Changing a minibinder against PhoU, round by round

The target is the phosphate-specific transport system accessory protein PhoU, from Gammaproteobacteria: MDNLNLNKHISGQFNAELEYIRTQVMTMGGLVEQQLSDAITAMHNQDSELAKRVIDGDKQVNMMEVAIDEACVRIIAKRQPTASDLRLVMAIIKTIAELGAYR

The starting design is an 87-residue minibinder: DDDDEDSEEKRELLLDIIRDAKAELRNDDDGDADELADKLREKLTELEEALGEVEDGDAELLEIVLRALIRYAKIVRIARPLYSAAQ

Predicted structure:
Amino acid sequence: MDNLNLNKHISGQFNAELEYIRTQVMTMGGLVEQQLSDAITAMHNQDSELAKRVIDGDKQVNMMEVAIDEACVRIIAKRQPTASDLRLVMAIIKTIAELGAYR
Amino acid sequence: DDDDEDSEEKRELLLDIIRDAKAELRNDDDGDADELADKLREKLTELEEALGEVEDGDAELLEIVLRALIRYAKIVRIARPLYSAAQ
Repeated sequence: MDNLNLNKHISGQFNAELEYIRTQVMTMGGLVEQQLSDAITAMHNQDSELAKRVIDGDKQVNMMEVAIDEACVRIIAKRQPTASDLRLVMAIIKTIAELGAYR
Repeated sequence: DDDDEDSEEKRELLLDIIRDAKAELRNDDDGDADELADKLREKLTELEEALGEVEDGDAELLEIVLRALIRYAKIVRIARPLYSAAQ
């Protein structure tokens, strides 16, 4: 009933949530790394078939990204980000806004 | 014509974004044990070289490259607090 049991319970749930999200982030990182590698290869070799596969496959990657992005945003919202974290997040958001303006 | 100009503009935007991302990773990652950050730095270098060699590219492919880069950089930044919390 003491703070020890409550703190242990909260810390345990938070650690389990972090581990789940960490696993999803690492899995997504691998998928996105493959997407980048294939796109780079397609540009270097001017390989139209590989480029088409990268373009066609982006829908599935986008769906996974949305799910992981929601989970990642939730974990950031629970923690106070550092100044360097905020700068990177702001840089990412700015980049997305600029990409949307080009679209 | 207009498509060529649009592709060149996207290429220059990608180069700027890549340079900014590399600077942010370097500033935050000194002594970093984050495996994703290391891989992202390698891919950013490869992408910068590829974009520098390719004067014109498929605009749709360049957009997907930009989107993938943003995804990876965002994931790396989010993963870093997870590593720190585990320590």

The site is mostly helical. It takes in target residues from L18 to E65 and from L88 to Y102, with aliphatic side chains interspersed among polar and acidic ones. All structures and binding effects here are computed predictions, not measurements. The starting design, which the prediction cannot place reliably on the target, serves as the current lead until a variant beats it.

Round 1 makes the change L66->A in binder helix 3. The variant comes out about level in the prediction. The alanine forms no consistent contact with the target, so trimming this side chain offers no evident new anchor. The starting design remains the current lead.

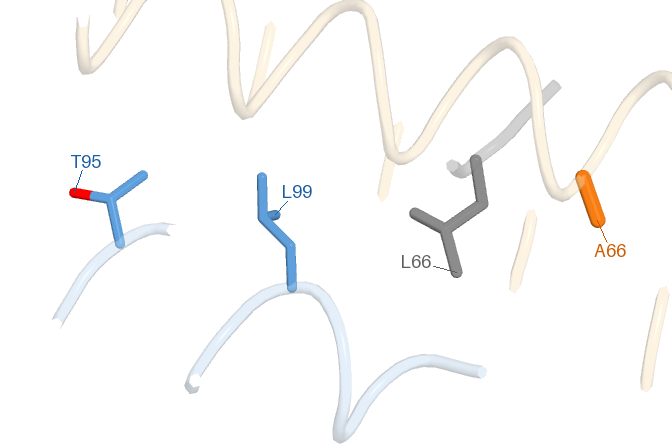
Binder L66->A with target T95 and L99, showing the old side chain in gray, the new one in orange and target residues in blue. The close-ups each come from a single predicted structure, whose polar contacts are dashed; only those that persist from model to model count as bonds in the text.

Round 2 tries G57->I in the binder loop before helix 3, and it comes out ahead in the prediction. The isoleucine grazes target M43. So light a contact hardly explains the result, though replacing a flexible glycine may also restrain the loop. I57 is carried forward.

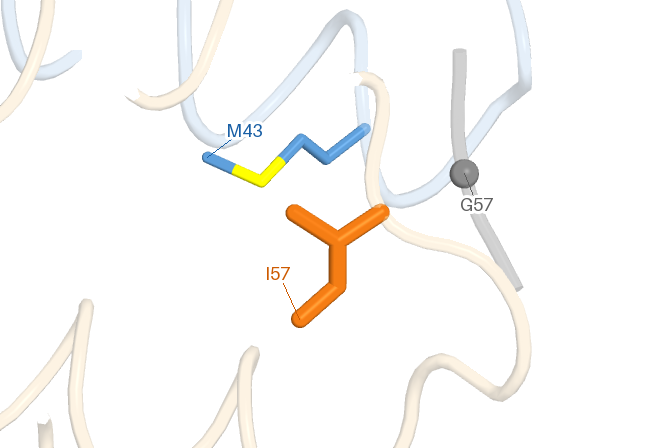
Binder G57->I with target M43.

In round 3, L61->F in binder helix 3 puts the design ahead of the current lead in the prediction. The leucine lay against target A39, A42, M43, A51 and V54. The phenylalanine occupies much the same patch, giving up A42 and reaching I55. The binder repositions, with its Y72 meeting target E33 and its K74 meeting target T95. A broad ring plausibly suits a hollow lined with small alanines and a flexible methionine. F61 is kept.

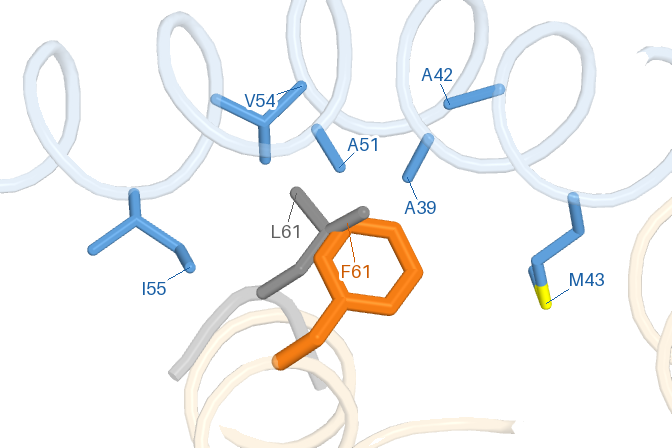
Binder L61->F, with the old binder overlaid on the new pose, beside target A39, A42, M43, A51, V54 and I55.

Round 4 combines L47->A in binder helix 2, V54->I in the following loop and I70->V in helix 3. The prediction leaves it far behind. A47 still meets target I40, V70 still meets target L99 and Y102, and I54 adds target H44 to its contact with M43. Binder F61 trades target A39 and V54 for A42. Two smaller side chains may fill the interface less well, but the contacts single out no cause, and the set is dropped.

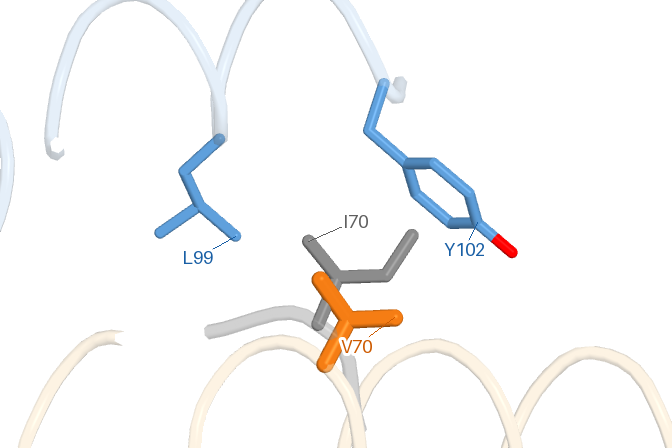
Binder I70->V with target L99 and Y102.

Round 5 makes I64->A in binder helix 3, which comes out behind in the prediction. The isoleucine rested on target I55 and D58, while the alanine sits by A51, V54 and I55. As the binder moves, its E60 gains a hydrogen bond to target S48, but its E46, A50 and F61 lose target I40, M43 and A39, respectively. In this background the exchange seems unprofitable, and I64 stays.

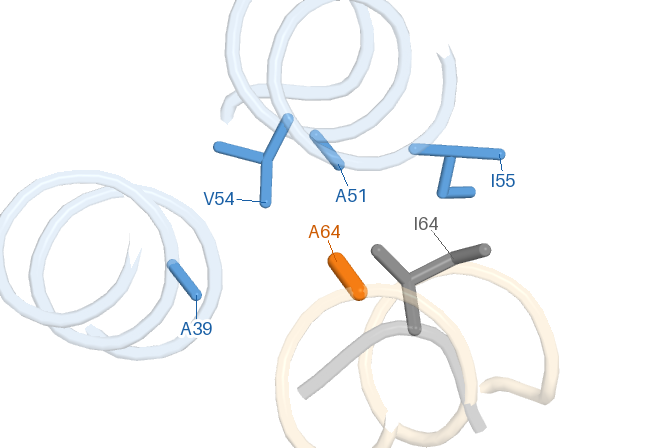
Binder I64->A, with the old binder overlaid on the new pose, beside target A39, A51, V54 and I55.

Round 6 pairs Y72->I with A85->E, both in binder helix 3, and falls far behind in the prediction. The tyrosine covered target V32, E33 and L36, but the isoleucine misses E33. Position 85 goes from brushing target R22 to lying against target S84. The binder settles differently, losing the salt bridge from its K39 to target E33 and the hydrogen bond from its E53 to target H44. Either change could be responsible, and neither is kept.

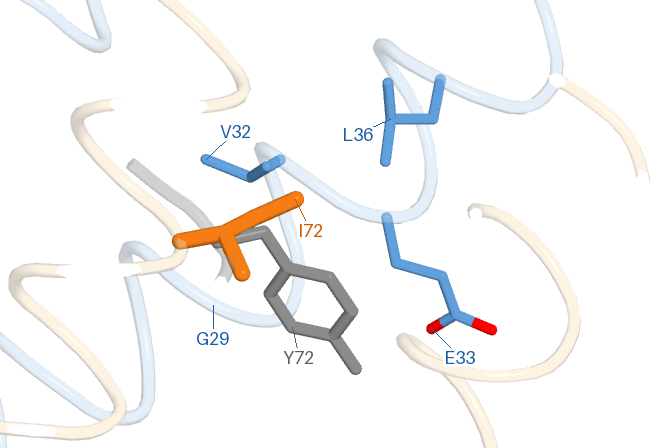
Binder Y72->I with target G29, V32, E33 and L36.

Round 7 brings E60->T, V65->A and L82->I, all in binder helix 3. Together they come out far behind in the prediction. Position 60 loses its faint contact with target I55, and position 65 still only skims target L36 and A39. Position 82 keeps target R22 but exchanges V25 and L88 for I21, C72 and I76. The binder moves, and its A50 and V54 leave target M43. A different branching at 82 may misalign the helix, though that change is not isolated. The current lead stands.

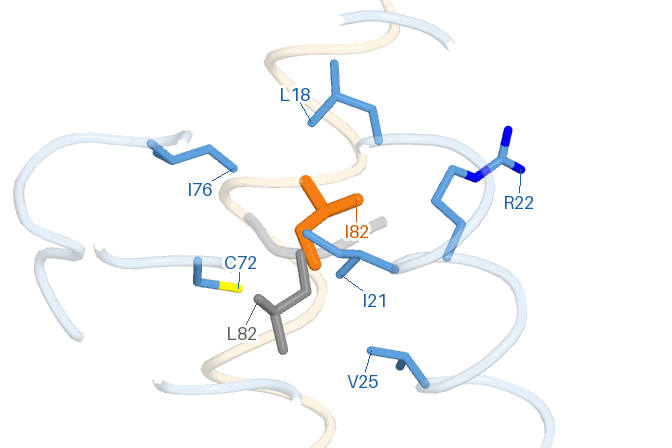
Binder L82->I, with the old binder overlaid on the new pose, beside target I21, R22, V25, C72 and I76.

Round 8 tests Y72->M alone, and the prediction puts it behind. Like isoleucine, methionine keeps target V32 and L36 but misses E33, and the salt bridge from binder K39 to target E33 disappears again. Binder A68 also loses target Q35. Hydrophobicity alone seems insufficient here, where a flat ring may help hold the target glutamate in position. Y72 stays.

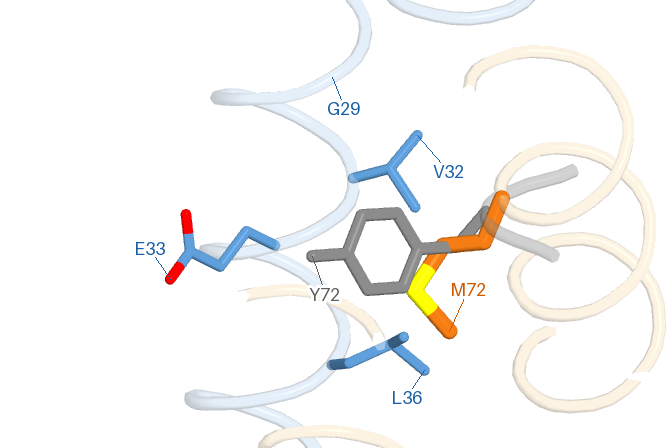
Binder Y72->M with target G29, V32, E33 and L36.

Round 9 joins I64->A, V65->A and P81->L in binder helix 3, and this set comes out ahead in the prediction. A64 again sits by target A51, V54 and I55, and A65 lightly meets target L36, A39 and now M43. Where proline only brushed target L88, leucine nestles against A91 and I92. It also restores a backbone NH, which should favor a regular helix. Since I64->A lost on its own, the gain presumably depends on one or both of its companions. L81 is an appealing explanation, but an unproven one. All three changes enter the current lead.

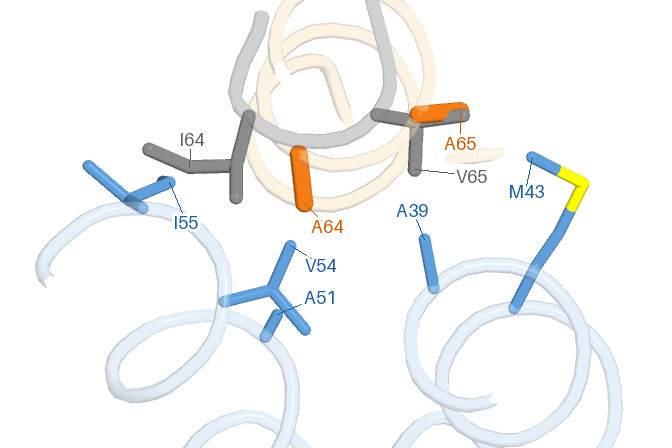
Binder I64->A and V65->A, with the old binder overlaid on the new pose, beside target A39, M43, A51, V54 and I55.

With L40->Y in binder helix 2, round 10 lands behind in the prediction. The leucine just reached target L36, whereas the tyrosine has no lasting target contact. Nearby, binder L36 loses target G29 and binder K43 loses target L36, although contacts form farther along the chain. The effect may be indirect, through the seating of helix 2. L40 is retained.

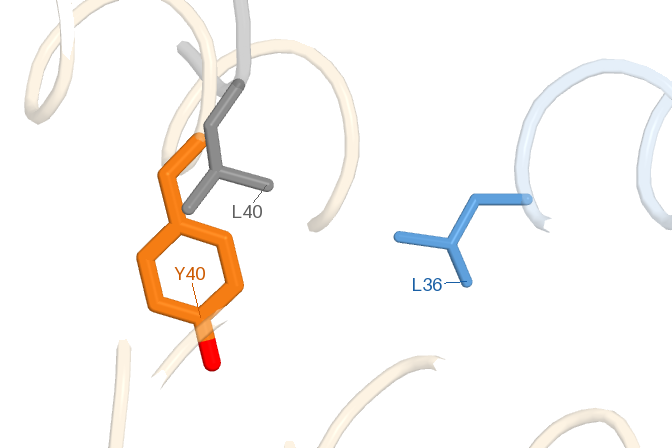
Binder L40->Y with target L36.

Round 11 makes E60->V in binder helix 3 and comes out roughly even in the prediction. The glutamate lay against target S48 and A51 and hydrogen-bonded to S48. The valine makes only glancing contacts with target S48, A51, K52 and I55. That hydrogen bond therefore looks dispensable, perhaps because water can satisfy both partners. The current lead keeps E60.

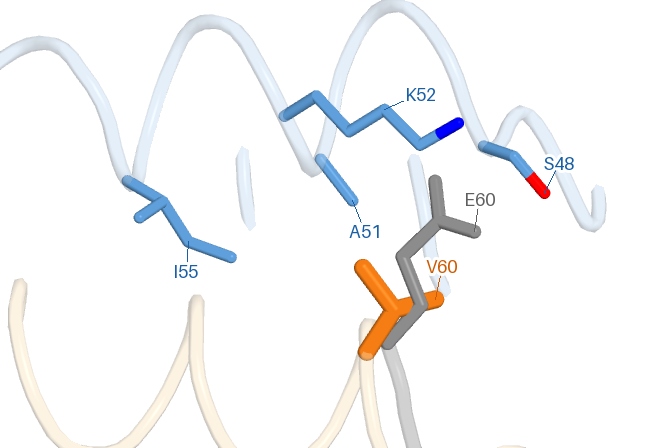
Binder E60->V with target S48, A51, K52 and I55.

Round 12 tries L40->I, which the prediction places far behind. The light contact with target L36 vanishes, binder L36 again leaves target G29, and binder K39 loses its salt bridge to target E33. Both a larger side chain and one of equal size have now lost at position 40, which suggests that leucine's particular shape helps position helix 2. The change is discarded.

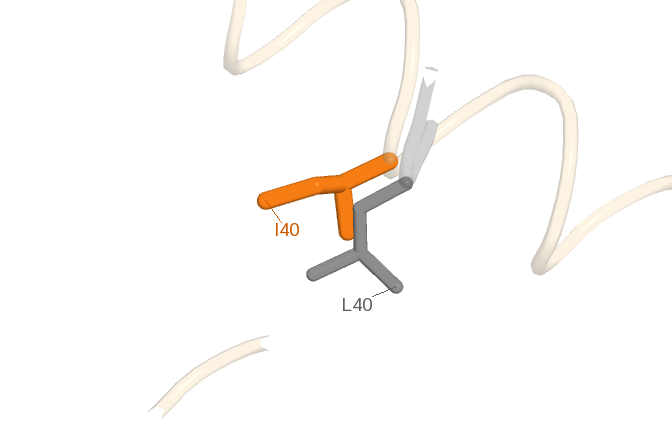
Binder L40->I, with the old binder overlaid on the new pose and no target residue close enough to be drawn.

Round 13 combines A50->V and L51->K in binder helix 2 with L81->P in helix 3. The variant trails far behind in the prediction. The old side chains met target H44, M43 and the A91 and I92 patch, respectively, and now the binder cannot be placed reliably at all. A charge at a hydrophobic contact and a proline within a helix are both plausible liabilities, but the three changes cannot be separated. None is carried forward.

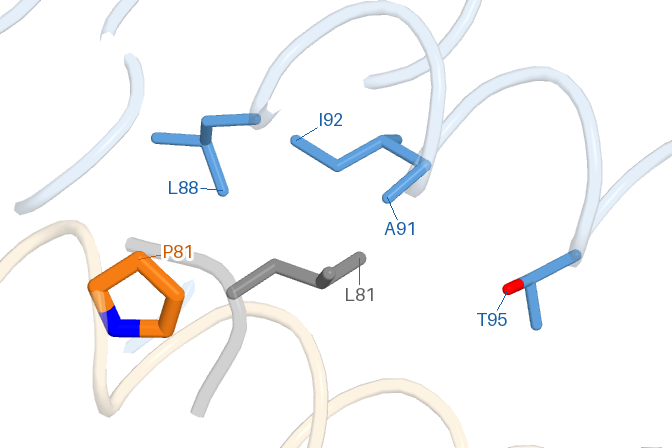
Binder L81->P with target L88, A91, I92 and T95.

Round 14 makes L47->I in binder helix 2, with L66->F and L81->E in helix 3, and ends far behind in the prediction. Position 47 keeps target I40 but swaps M43 for L36. F66 skims target Y102, which the leucine did not reach. E81 keeps target A91 but loses I92, as does binder I78. A carboxylate probably fits this nonpolar patch poorly, though the other changes may contribute. The current lead is unchanged.

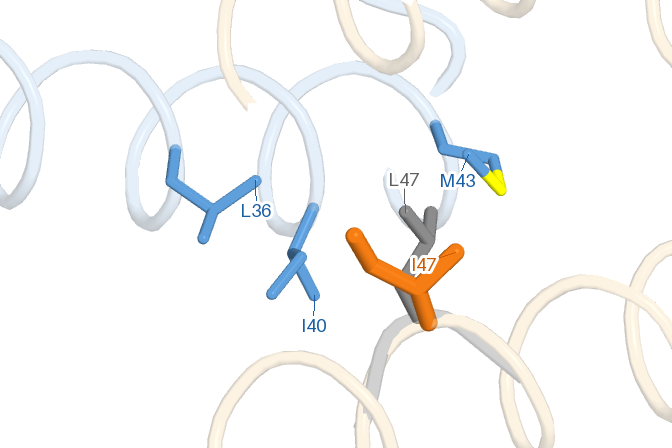
Binder L47->I with target L36, I40 and M43.

In round 15, V54->I in the binder loop accompanies A64->S and R71->L in helix 3. They come out far behind in the prediction. I54 keeps target M43 but loses H44, and S64 keeps target V54 while trading A51 and I55 for D58. The arginine made a salt bridge to target D58 and hydrogen bonds to target Q35 and the backbone of V54 and I55. Leucine can make none of these and simply rests on target V32, V61 and E65. Losing that network is the likeliest cause, although it is not tested alone. The set is dropped.

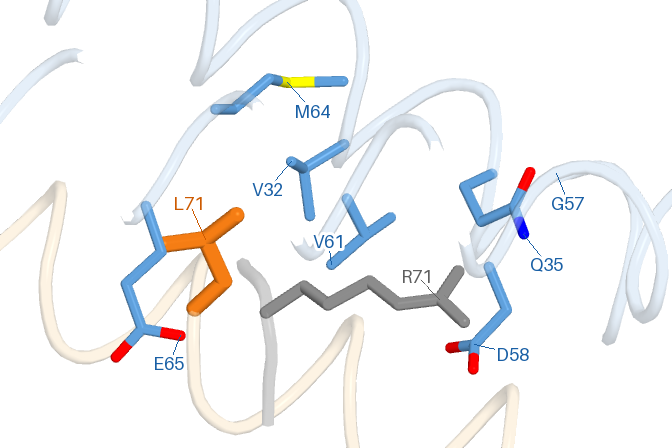
Binder R71->L with target V32, Q35, G57, D58, V61 and E65.

Round 16 makes the single change I78->R in binder helix 3, and the prediction has it far behind. The isoleucine sat among target V25, I92, T95 and I96. The arginine abandons them for a salt bridge with target D69, and binder R71 loses its hydrogen bond to the backbone of target I55. The new ion pair apparently cannot repay the lost hydrophobic packing. I78 stays.

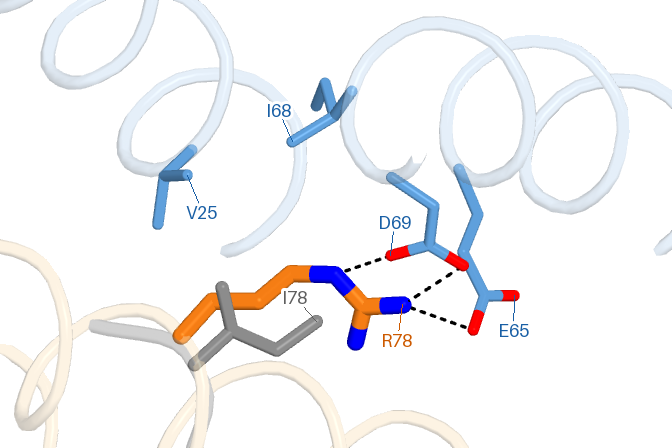
Binder I78->R, with the old binder overlaid on the new pose, beside target V25, E65, I68 and D69.

Round 17 pairs I70->L with Y72->F in binder helix 3 and comes out ahead in the prediction. Position 70 moves from target L99 and Y102 to G100. Phenylalanine preserves the tyrosine's contacts with target V32, E33 and L36, so the hydroxyl seems unnecessary. Binder L47 loses target M43. These contacts do not explain the gain, and neither change can take sole credit. Both are kept.

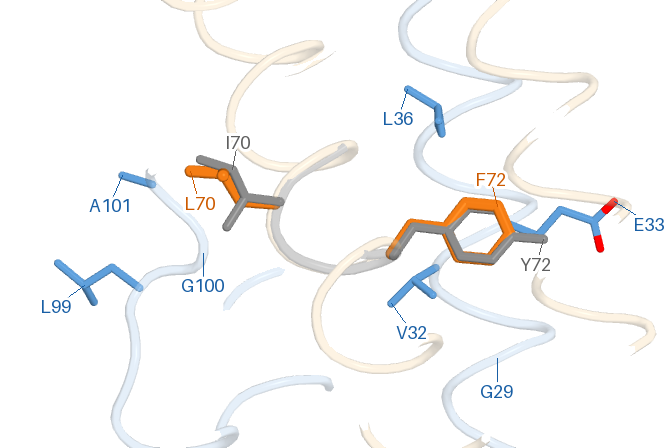
Binder Y72->F and I70->L with target G29, V32, E33, L36, L99, G100 and A101.

This variant is the best design overall. It comes out far ahead of the start in the prediction, with a confidently modelled interface, and carries G57->I, L61->F, I64->A, V65->A, I70->L, Y72->F and P81->L.

Its sequence is: DDDDEDSEEKRELLLDIIRDAKAELRNDDDGDADELADKLREKLTELEEALGEVEDIDAEFLEAALRALLRFAKIVRIARLLYSAAQ

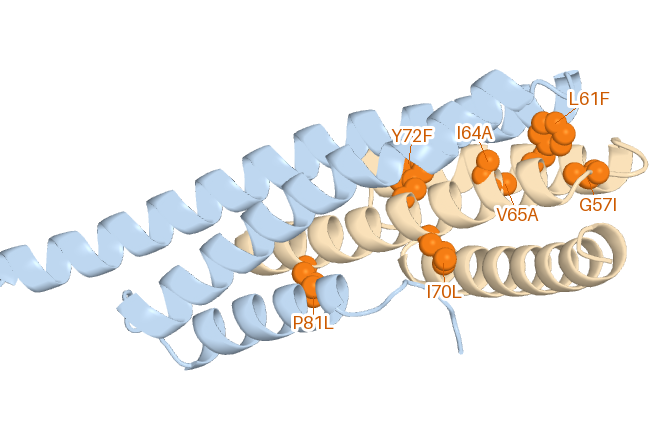
The whole final complex, with the target in pale blue, the binder in pale orange and side chains that differ from the start as orange spheres.

Against this target, the predictions favor a long helix, here helix 3, that lays hydrophobic side chains along the site. Binder position 61 does better with phenylalanine than leucine, near target A42, M43 and A51. Position 72 favors an aromatic ring across target V32, E33 and L36. Binder I75, I78, L81 and L82 supply aliphatic cover for the surface around target V25, A91, I92 and T95, with the most direct evidence at 78. Alanines at 64 and 65 are favored only as part of a set with L81.

Alongside that helix, binder L47, A50, L51, V54 and I57 cover target I40, M43 and H44, and position 40 prefers leucine despite little direct contact. Long basic side chains meet the target's acids in the model: binder K39 pairs with E33, R67 and R71 with D58, K74 with E65 and R77 with E98. The hydrogen bonds of binder R71 look worth preserving, while the one from binder E60 appears optional.

The predictions argue against arginine at binder position 78, methionine at 72, and tyrosine or isoleucine at 40. Less certainly, because they appear only in combinations, they discourage proline or glutamate at 81, lysine at 51, leucine at 71 and isoleucine at 54, 72 or 82.